Reading a nanobody interface with CtsR

The target is CtsR, a transcriptional regulator from Bacillota.

Target sequence: MARLSDIIEEFIKEMFNNNSNNNVIFIKRNELADQFRCAPSQINYVLTTRFTYEKGYLIESKRGGGGHIAIKQLEKDCFNNREEVINESIGDTITYHNASALLDHLHESEIISKRECEIMKMAVNDRSLASSENRNKVRADILKGMIMIILS

Starting nanobody: QVKLEESGGGSVQAGGSLRLSCAASGHIRNIDAMGWFRQVPGKEREGVARIRAGDGRTWYADSVRDRFTISQDNAKNTVYLQMNSLKLEDTAIYYCTLELYVPALPGATRDVWGQGTQVTVSS

In silico complex, binder last:
């Protein structure tokens, strides 16, 4: 007897097989729940139990994003390029709101101290960058550099 | 905080063998992989071998493939590097690494490095 969780898991895995040269798929939790006629919590259950880091997956959901979730399939069998990963994760520009949220998350994960978090927030806030013509780009560049050092 | 303690380095004649060990201690979580780098003074560090903690999948640099073997003991948070058929060019400082995944930055790791252990191969 195929359980609903197994069916949902297989569907998500097939999305990776059908996605040419891309290790990332995007799903909408509520849309998938409607498709399988289940509660969104059942989708969360599948994601948290079947698509774990130990099984080679990373899950990212946007706060307030209407159930949009990115699932990244880990494929590394060699050493990672940290600079490349950080550049892709932060992007070419970033708002202070998103930078601050990232720094808060690093602090909550015990990657940086409270003191380090406050210093980094000060370095990239709008007041510190007030004379920049392109604040969001400068913010992204500074944040990437800071995180490169933190993770090394 | 996490610490790595390397052992097993030393001097050996070409064609000989050495076994390196690296034990991780402290508050350890989010282990992605353990591995070994090496560095000849004046050159960049290069990856030697890596083992993914969750499934034991291994990777080796081409220069050491079939001569070096990486293994792990997850119960002891320890990684080993068996180095056979050693060559003069294997002389380097060998560094143990521990890669801890960072949930806030999917795909990124925070790396912890050992102090290094000297391996010297003589003719």
């Amino acid at each position: 007897m195929a359980r609903l969780s197994d069916i949902i898991e297989e569907f998500i895995k097939e999305m990776f097989n059908n996605n040419s040269n891309n290790n990332v798929i995007f799903i909408k939790r509520n849309e998938l729940a409607d498709q399988f006629r289940c509660a969104p919590s059942q989708i969360n259950y599948v994601l948290t139990t079947r698509f774990t880091y130990e099984k080679g997956y990373l899950i990212e959901s946007k706060r307030g994003g209407g159930g949009h979730i990115a699932i990244k399939q880990l494929e590394k069998d060699c050493f990672n390029n940290r600079e490349e990963v950080i550049n892709e994760s932060i992007g070419d520009t970033i708002t202070y709101h998103n930078a601050s949220a990232l720094l808060d998350h690093l602090h909550e994960s015990e990657i940086i101290s409270k003191r380090e978090c406050e210093i980094m927030k000060m370095a990239v806030n709008d007041r510190s960058l007030a004379s920049s013509e392109n604040r969001n780009k400068v913010r992204a560049d500074i944040l990437k550099g800071m995180i490169m050092i933190i993770l090394s | 905080q996490v610490k790595l303690e390397e052992s097993g380095g030393g001097s050996v004649q070409a064609g000989g063998s050495l076994r390196l060990s690296c034990a991780a201690s402290g508050h350890i979580r989010n282990i992605d992989a353990m591995g070994w780098f090496r560095q000849v003074p004046g050159k960049e560090r290069e990856g030697v071998a890596r083992i993914r903690a969750g499934d034991g999948r291994t990777w080796y640099a081409d220069s050491v493939r079939d001569r070096f073997t990486i293994s792990q003991d997850n119960a002891k948070n320890t990684v080993y590097l068996q180095m056979n058929s050693l060559k003069l060019e294997d002389t380097a400082i060998y560094y143990c690494t521990l890669e801890l995944y960072v949930p806030a930055l999917p795909g990124a790791t925070r790396d912890v490095w050992g102090q290094g252990t000297q391996v010297t191969v003589s003719s």

All structures and binding effects here are computed, and none has been measured. Numbering runs sequentially along each chain, without an antibody scheme.

The starting binder rests CDR3 against a largely nonpolar helical surface, including the target's L102, L106, I147 and L151. CDR2 and framework residue F37 meet the target's K76–F79 loop, while CDR1 reaches its Y53 and E110. Below, substituted residues belong to the binder and their contact partners to the target.

Problem: R110 in CDR3 lies against the target's I111 and L151. What does R110K do?

Solution: Predicted binding is improved, and this variant becomes the current lead. The pose shifts, and lysine keeps both contacts while hydrogen bonding to the backbone of I150. Its slimmer tip may reach the backbone more easily.

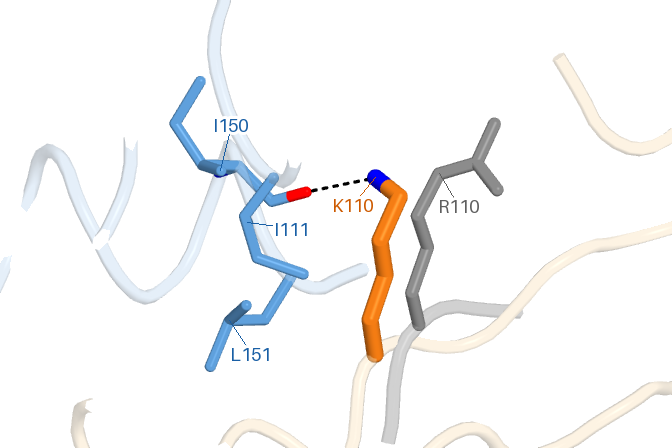
R110K (old side chain gray, new orange) with target residues I111, I150 and L151 in blue. Dashes in these pictures mark polar contacts in a single prediction; the text goes by what most predictions agree on, which may be fewer bonds.

Problem: G54 in CDR2 grazes Y53, while D111 in CDR3 makes a salt bridge with R82 and a backbone hydrogen bond with L151. How do G54S and D111T fare together?

Solution: The pair ranks higher, and both carry forward. S54 finds no steady partner, while T111 hydrogen bonds to R82 and keeps the L151 link. The binder's W113 gains a bond to the S152 backbone, and K110 switches to the target's I111 backbone. The credit cannot be divided here.

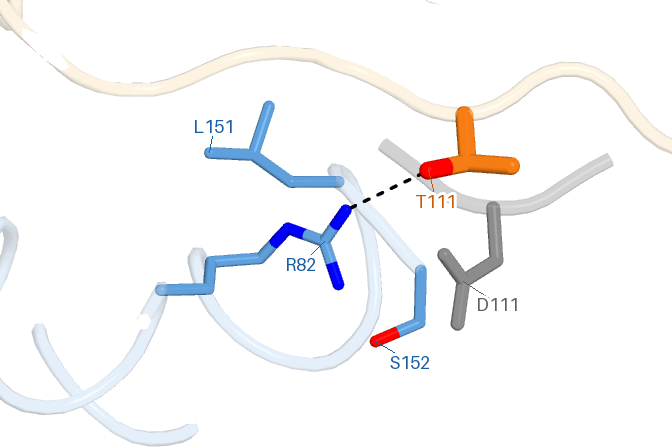
D111T with target residues R82, L151 and S152.

Problem: R57 in CDR2 has no lasting target contact. Does R57K matter?

Solution: Predicted binding is essentially unchanged, so the current lead stays. Although the pose shifts, lysine also lacks a partner, which probably explains the indifference.

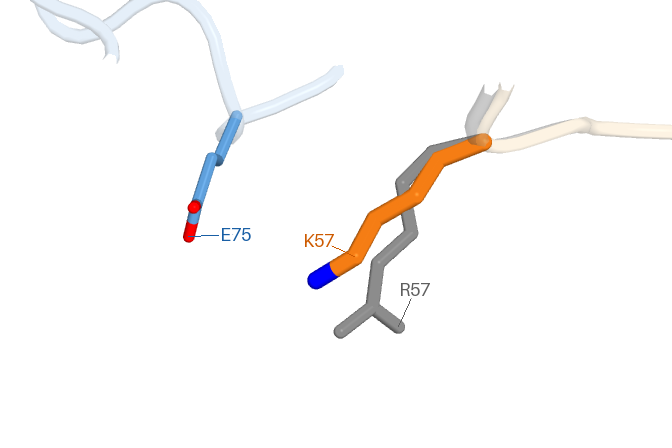
R57K with target residue E75, the old binder overlaid on the new pose.

Problem: L105 in CDR3 nestles against L102 and I147. What follows from L105T?

Solution: Predicted affinity is far lower. The pose moves, and threonine retains L102 but loses I147. A shorter, polar side chain probably fills this greasy patch poorly.

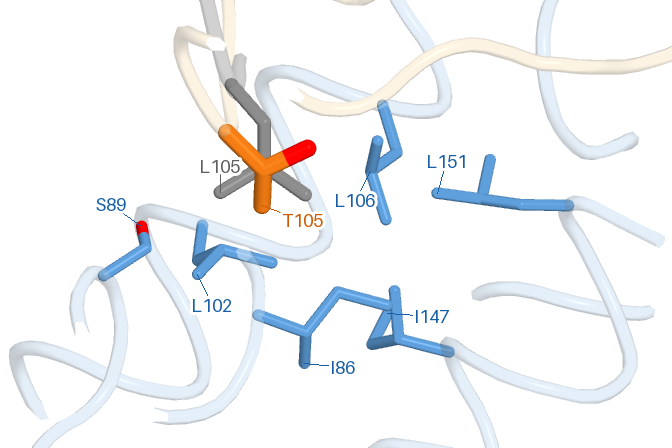
L105T with target residues including L102, L106 and I147.

Problem: V102 in CDR3 touches the target's I111 and L151, and L105 touches L102 and I147. What about V102Y with L105P?

Solution: This variant ranks far lower and adopts a different pose. Y102 meets R82, V85 and L151, while P105 only brushes S89. Tyrosine's bulk, proline's rigidity or both may displace the loop.

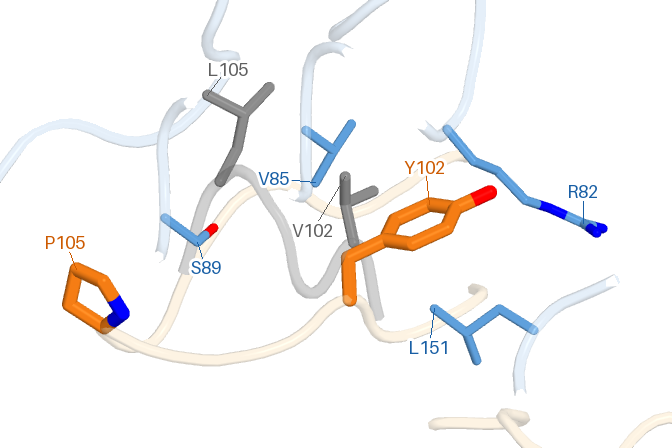
V102Y and L105P with target residues R82, V85, S89 and L151, the old binder overlaid on the new pose.

Problem: T109 in CDR3 hydrogen bonds to N80 and, through its backbone, to R82. What does T109E change?

Solution: Predicted affinity stays about level, and the substitution is dropped. In a shifted pose, glutamate keeps the backbone bond and exchanges N80 for a salt bridge with K72, apparently an even trade.

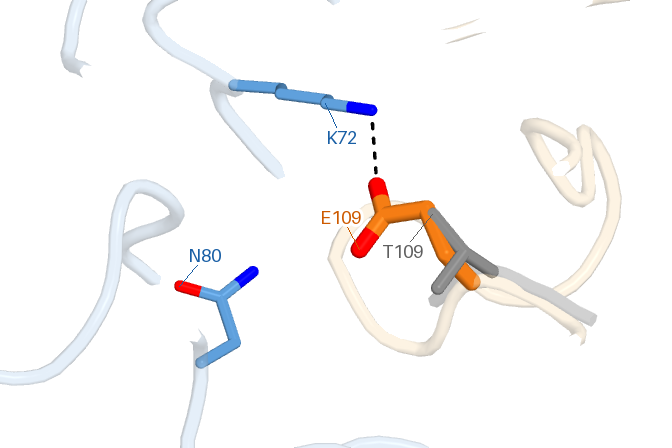
T109E with target residues K72 and N80, the old binder overlaid on the new pose.

Problem: R50 in CDR2 sits near the like-charged K72, and R57 has no steady partner. How does R50L with R57K perform?

Solution: The combination is predicted to boost binding and becomes the current lead. L50 leans on F79, and K57 forms a salt bridge with E75. Since R57K alone was neutral, replacing repulsion with nonpolar contact at position 50 is the likelier cause, though the new bridge may contribute.

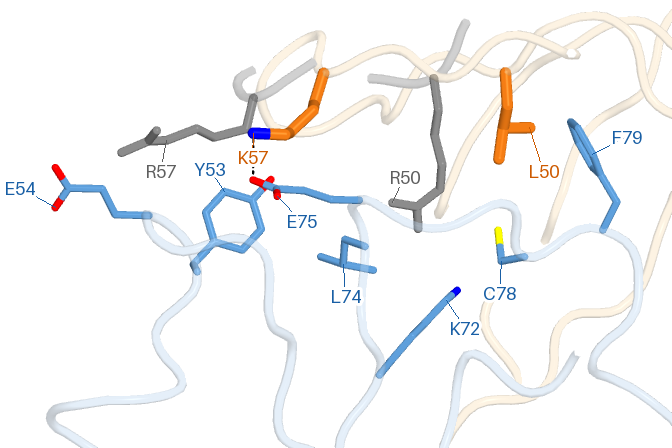
R50L and R57K with target residues including K72, E75 and F79.

Problem: T111 hydrogen bonds to R82 and pairs backbones with L151. What happens with the reversion T111D?

Solution: Predicted binding is greatly reduced. The R82 salt bridge returns and the backbone bond survives, but the pose shifts and CDR2 loses contacts with Y53 and L74. Aspartate may cost more to strip of water than its bridge repays, which suggests threonine contributed to the earlier gain.

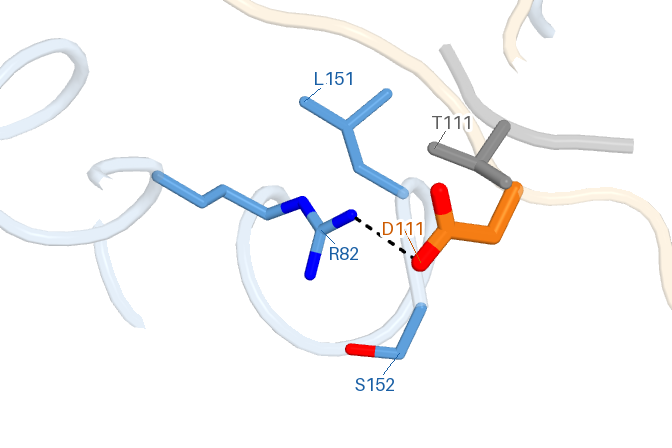
T111D with target residues R82, L151 and S152.

Problem: In CDR3, P103 rests on S109, and A104 on H105 and L106. What comes of P103Y with A104L?

Solution: Together they are predicted to diminish binding sharply. The pose shifts, Y103 only skims E54 and H105, and L104 touches L102 and H105 but misses L106. Added bulk or the loss of proline's stiffness could be responsible.

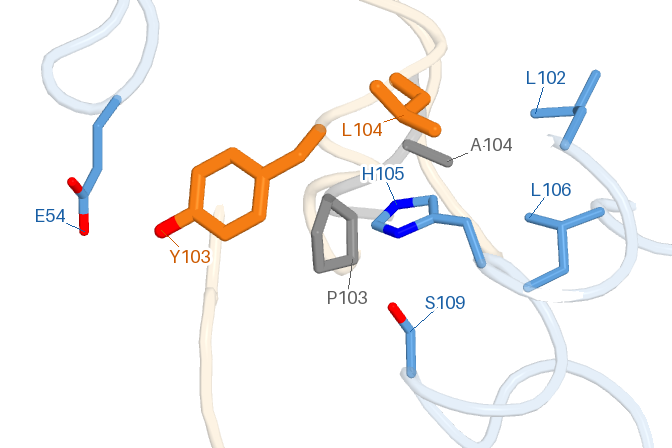
P103Y and A104L with target residues E54, L102, H105, L106 and S109.

Problem: R29 in CDR1 forms a salt bridge with E110, and T111 bonds to R82 and L151. How does R29S with T111D rank?

Solution: It ranks far lower. Serine loses hold of E110, while D111 again bridges to R82. T111D alone was already very costly, so the worth of R29 remains uncertain.

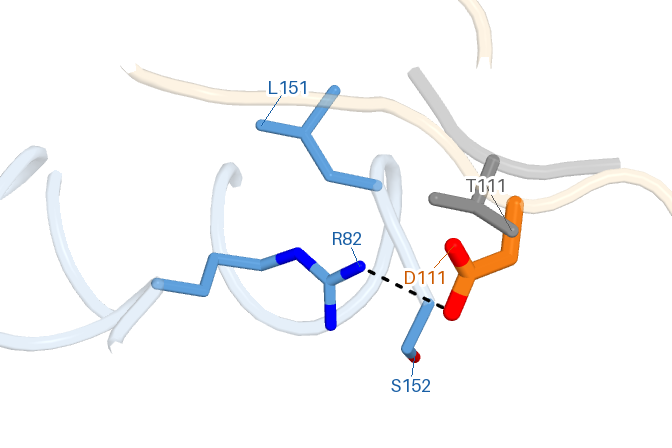
T111D with target residues R82, L151 and S152.

Problem: In the current lead, S54 hydrogen bonds to Y53. What is the effect of S54T?

Solution: Predicted binding is about the same, and serine stays. Threonine makes no steady contact, so the bond to Y53 seems to count for little.

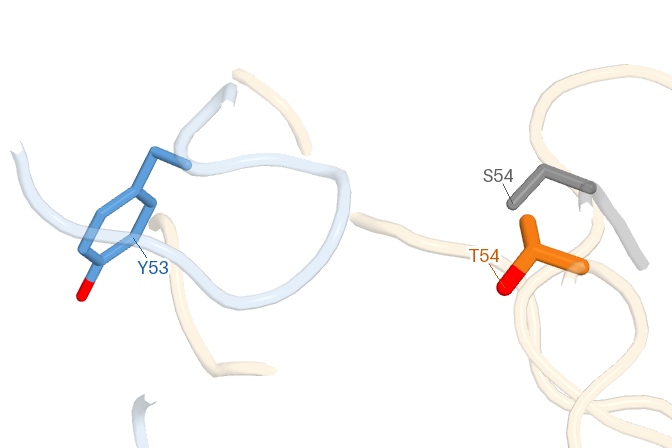
S54T with target residue Y53.

Problem: K110 lies along L151 and hydrogen bonds to the backbone of the target's I111. What does K110P do?

Solution: Predicted affinity falls steeply, and no reliable pose emerges. Proline lacks lysine's reach and hydrogen bond donors, and it may also distort CDR3.

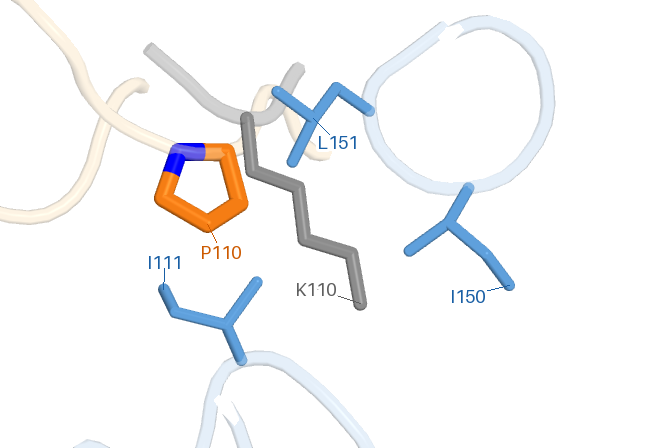
K110P with target residues I111, I150 and L151, the variant overlaid on the earlier design's pose.

Problem: W59 in CDR2 contacts E75, and A104 contacts H105 and L106. How do W59G and A104L fare?

Solution: The variant ranks far lower and cannot be placed with confidence. Glycine removes a whole side chain, while leucine may crowd the target helix. A104L has now appeared in two large drops, though never alone.

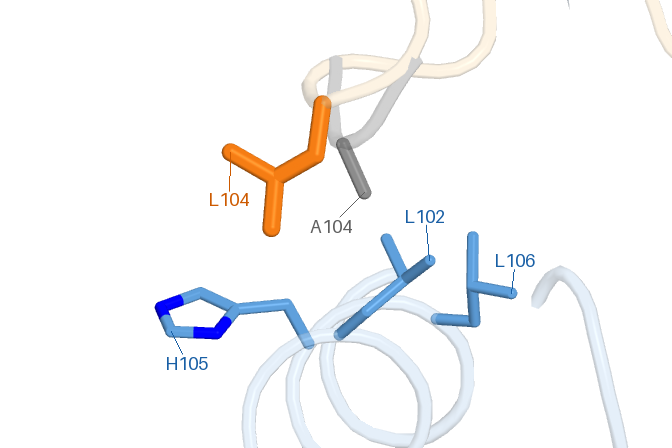
A104L with target residues L102, H105 and L106.

Problem: R52 in CDR2 hydrogen bonds to Y53 and touches L74, while the backbone of G107 in CDR3 bonds to E60. What results from R52M with G107F?

Solution: Predicted binding is reduced. M52 has no steady contact. F107 spreads across strand residues including V24, L58 and A70, but the binder's A104 and A108 lose their helix contacts. The ring may pry CDR3 away, though losing arginine could also explain the decline.

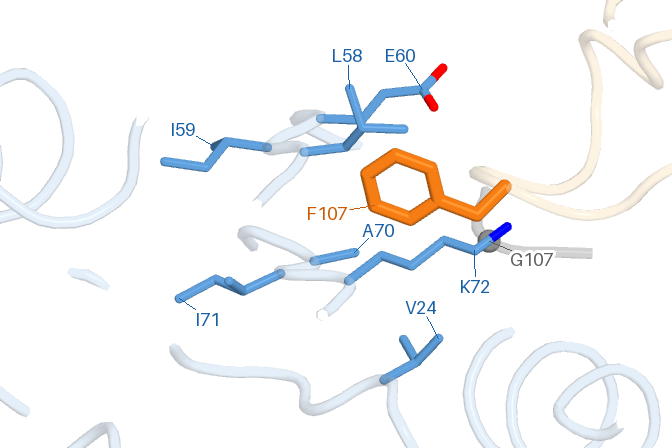
G107F with target residues including V24, L58, E60, A70 and K72.

Problem: In the current lead, L105 sits against L102. What difference does L105I make?

Solution: Predicted affinity is roughly unchanged, and leucine is retained. Isoleucine touches I147 instead. Set beside threonine, this suggests that the patch needs nonpolar bulk but tolerates different branching.

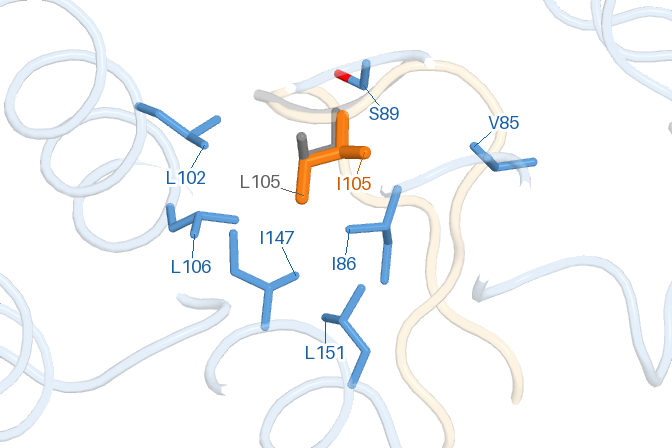
L105I with target residues including L102, L106 and I147.

Problem: W59 rests against E75. What happens with W59L?

Solution: Predicted affinity is higher, making this the current lead. Leucine lies along K76, D77, C78 and F79. The binder's A61 also reaches F79, and its D32 gains a salt bridge with K76. The smaller side chain may let this target loop settle closer.

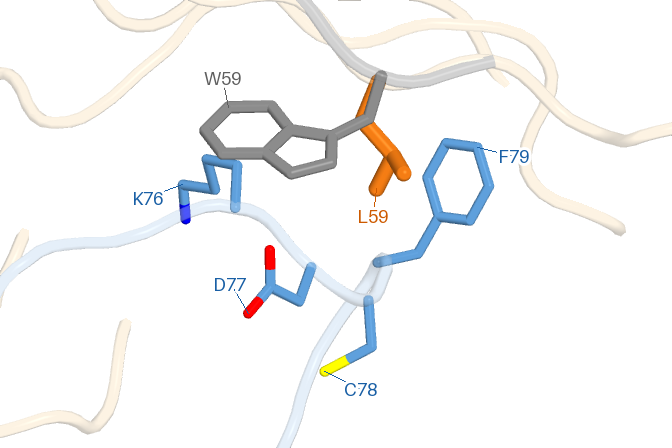
W59L with target residues K76, D77, C78 and F79, the old binder overlaid on the new pose.

Problem: L59 lines the K76–F79 loop, and L105 contacts L102 and I147. What follows from L59P with L105K?

Solution: Predicted binding is drastically reduced, with no dependable pose. Proline may disturb the binder's strand, and lysine would bring charge into a nonpolar patch. Either could suffice.

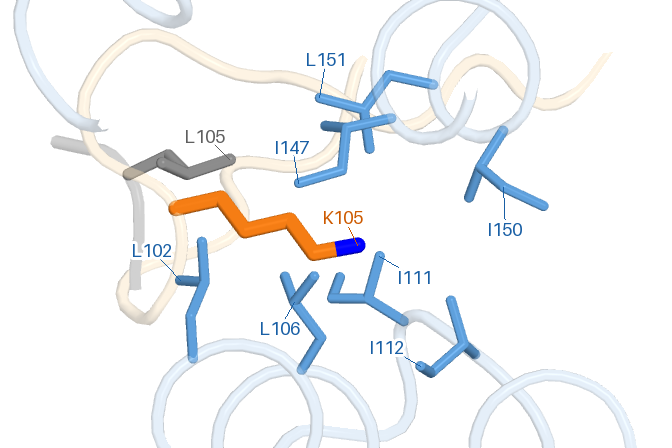
L105K with target residues including L102, L106 and I147, the variant overlaid on the earlier design's pose.

The best design overall carries R50L, G54S, R57K, W59L, R110K and D111T. It ranks far higher than the start and has a confidently predicted interface.

Final sequence: QVKLEESGGGSVQAGGSLRLSCAASGHIRNIDAMGWFRQVPGKEREGVALIRASDGKTLYADSVRDRFTISQDNAKNTVYLQMNSLKLEDTAIYYCTLELYVPALPGATKTVWGQGTQVTVSS

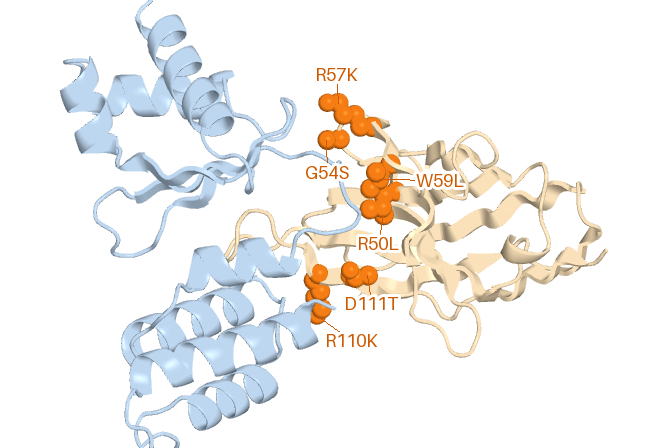
The final complex, with the target pale blue, the binder pale orange and side chains that differ from the start as orange spheres.

On the target's helical surface, the predictions favor leucine or isoleucine at binder position 105, facing L102 and I147, with the compact V102, P103 and A104 left in place. They favor lysine at 110, reaching the target's backbone, and neutral threonine at 111 beside R82. At the target's K76–F79 loop, they favor leucines at 50 and 59, joining the binder's F37 and A61 around F79. Positions 54, 57 and 109 tolerate the alternatives tried.

The predictions argue against threonine at 105, proline at 110 and aspartate at 111, despite its salt bridge. With less certainty, since these came in pairs, they also discourage extra bulk at 102–104 or 107, lysine or proline at 105, methionine at 52, and glycine or proline at 59.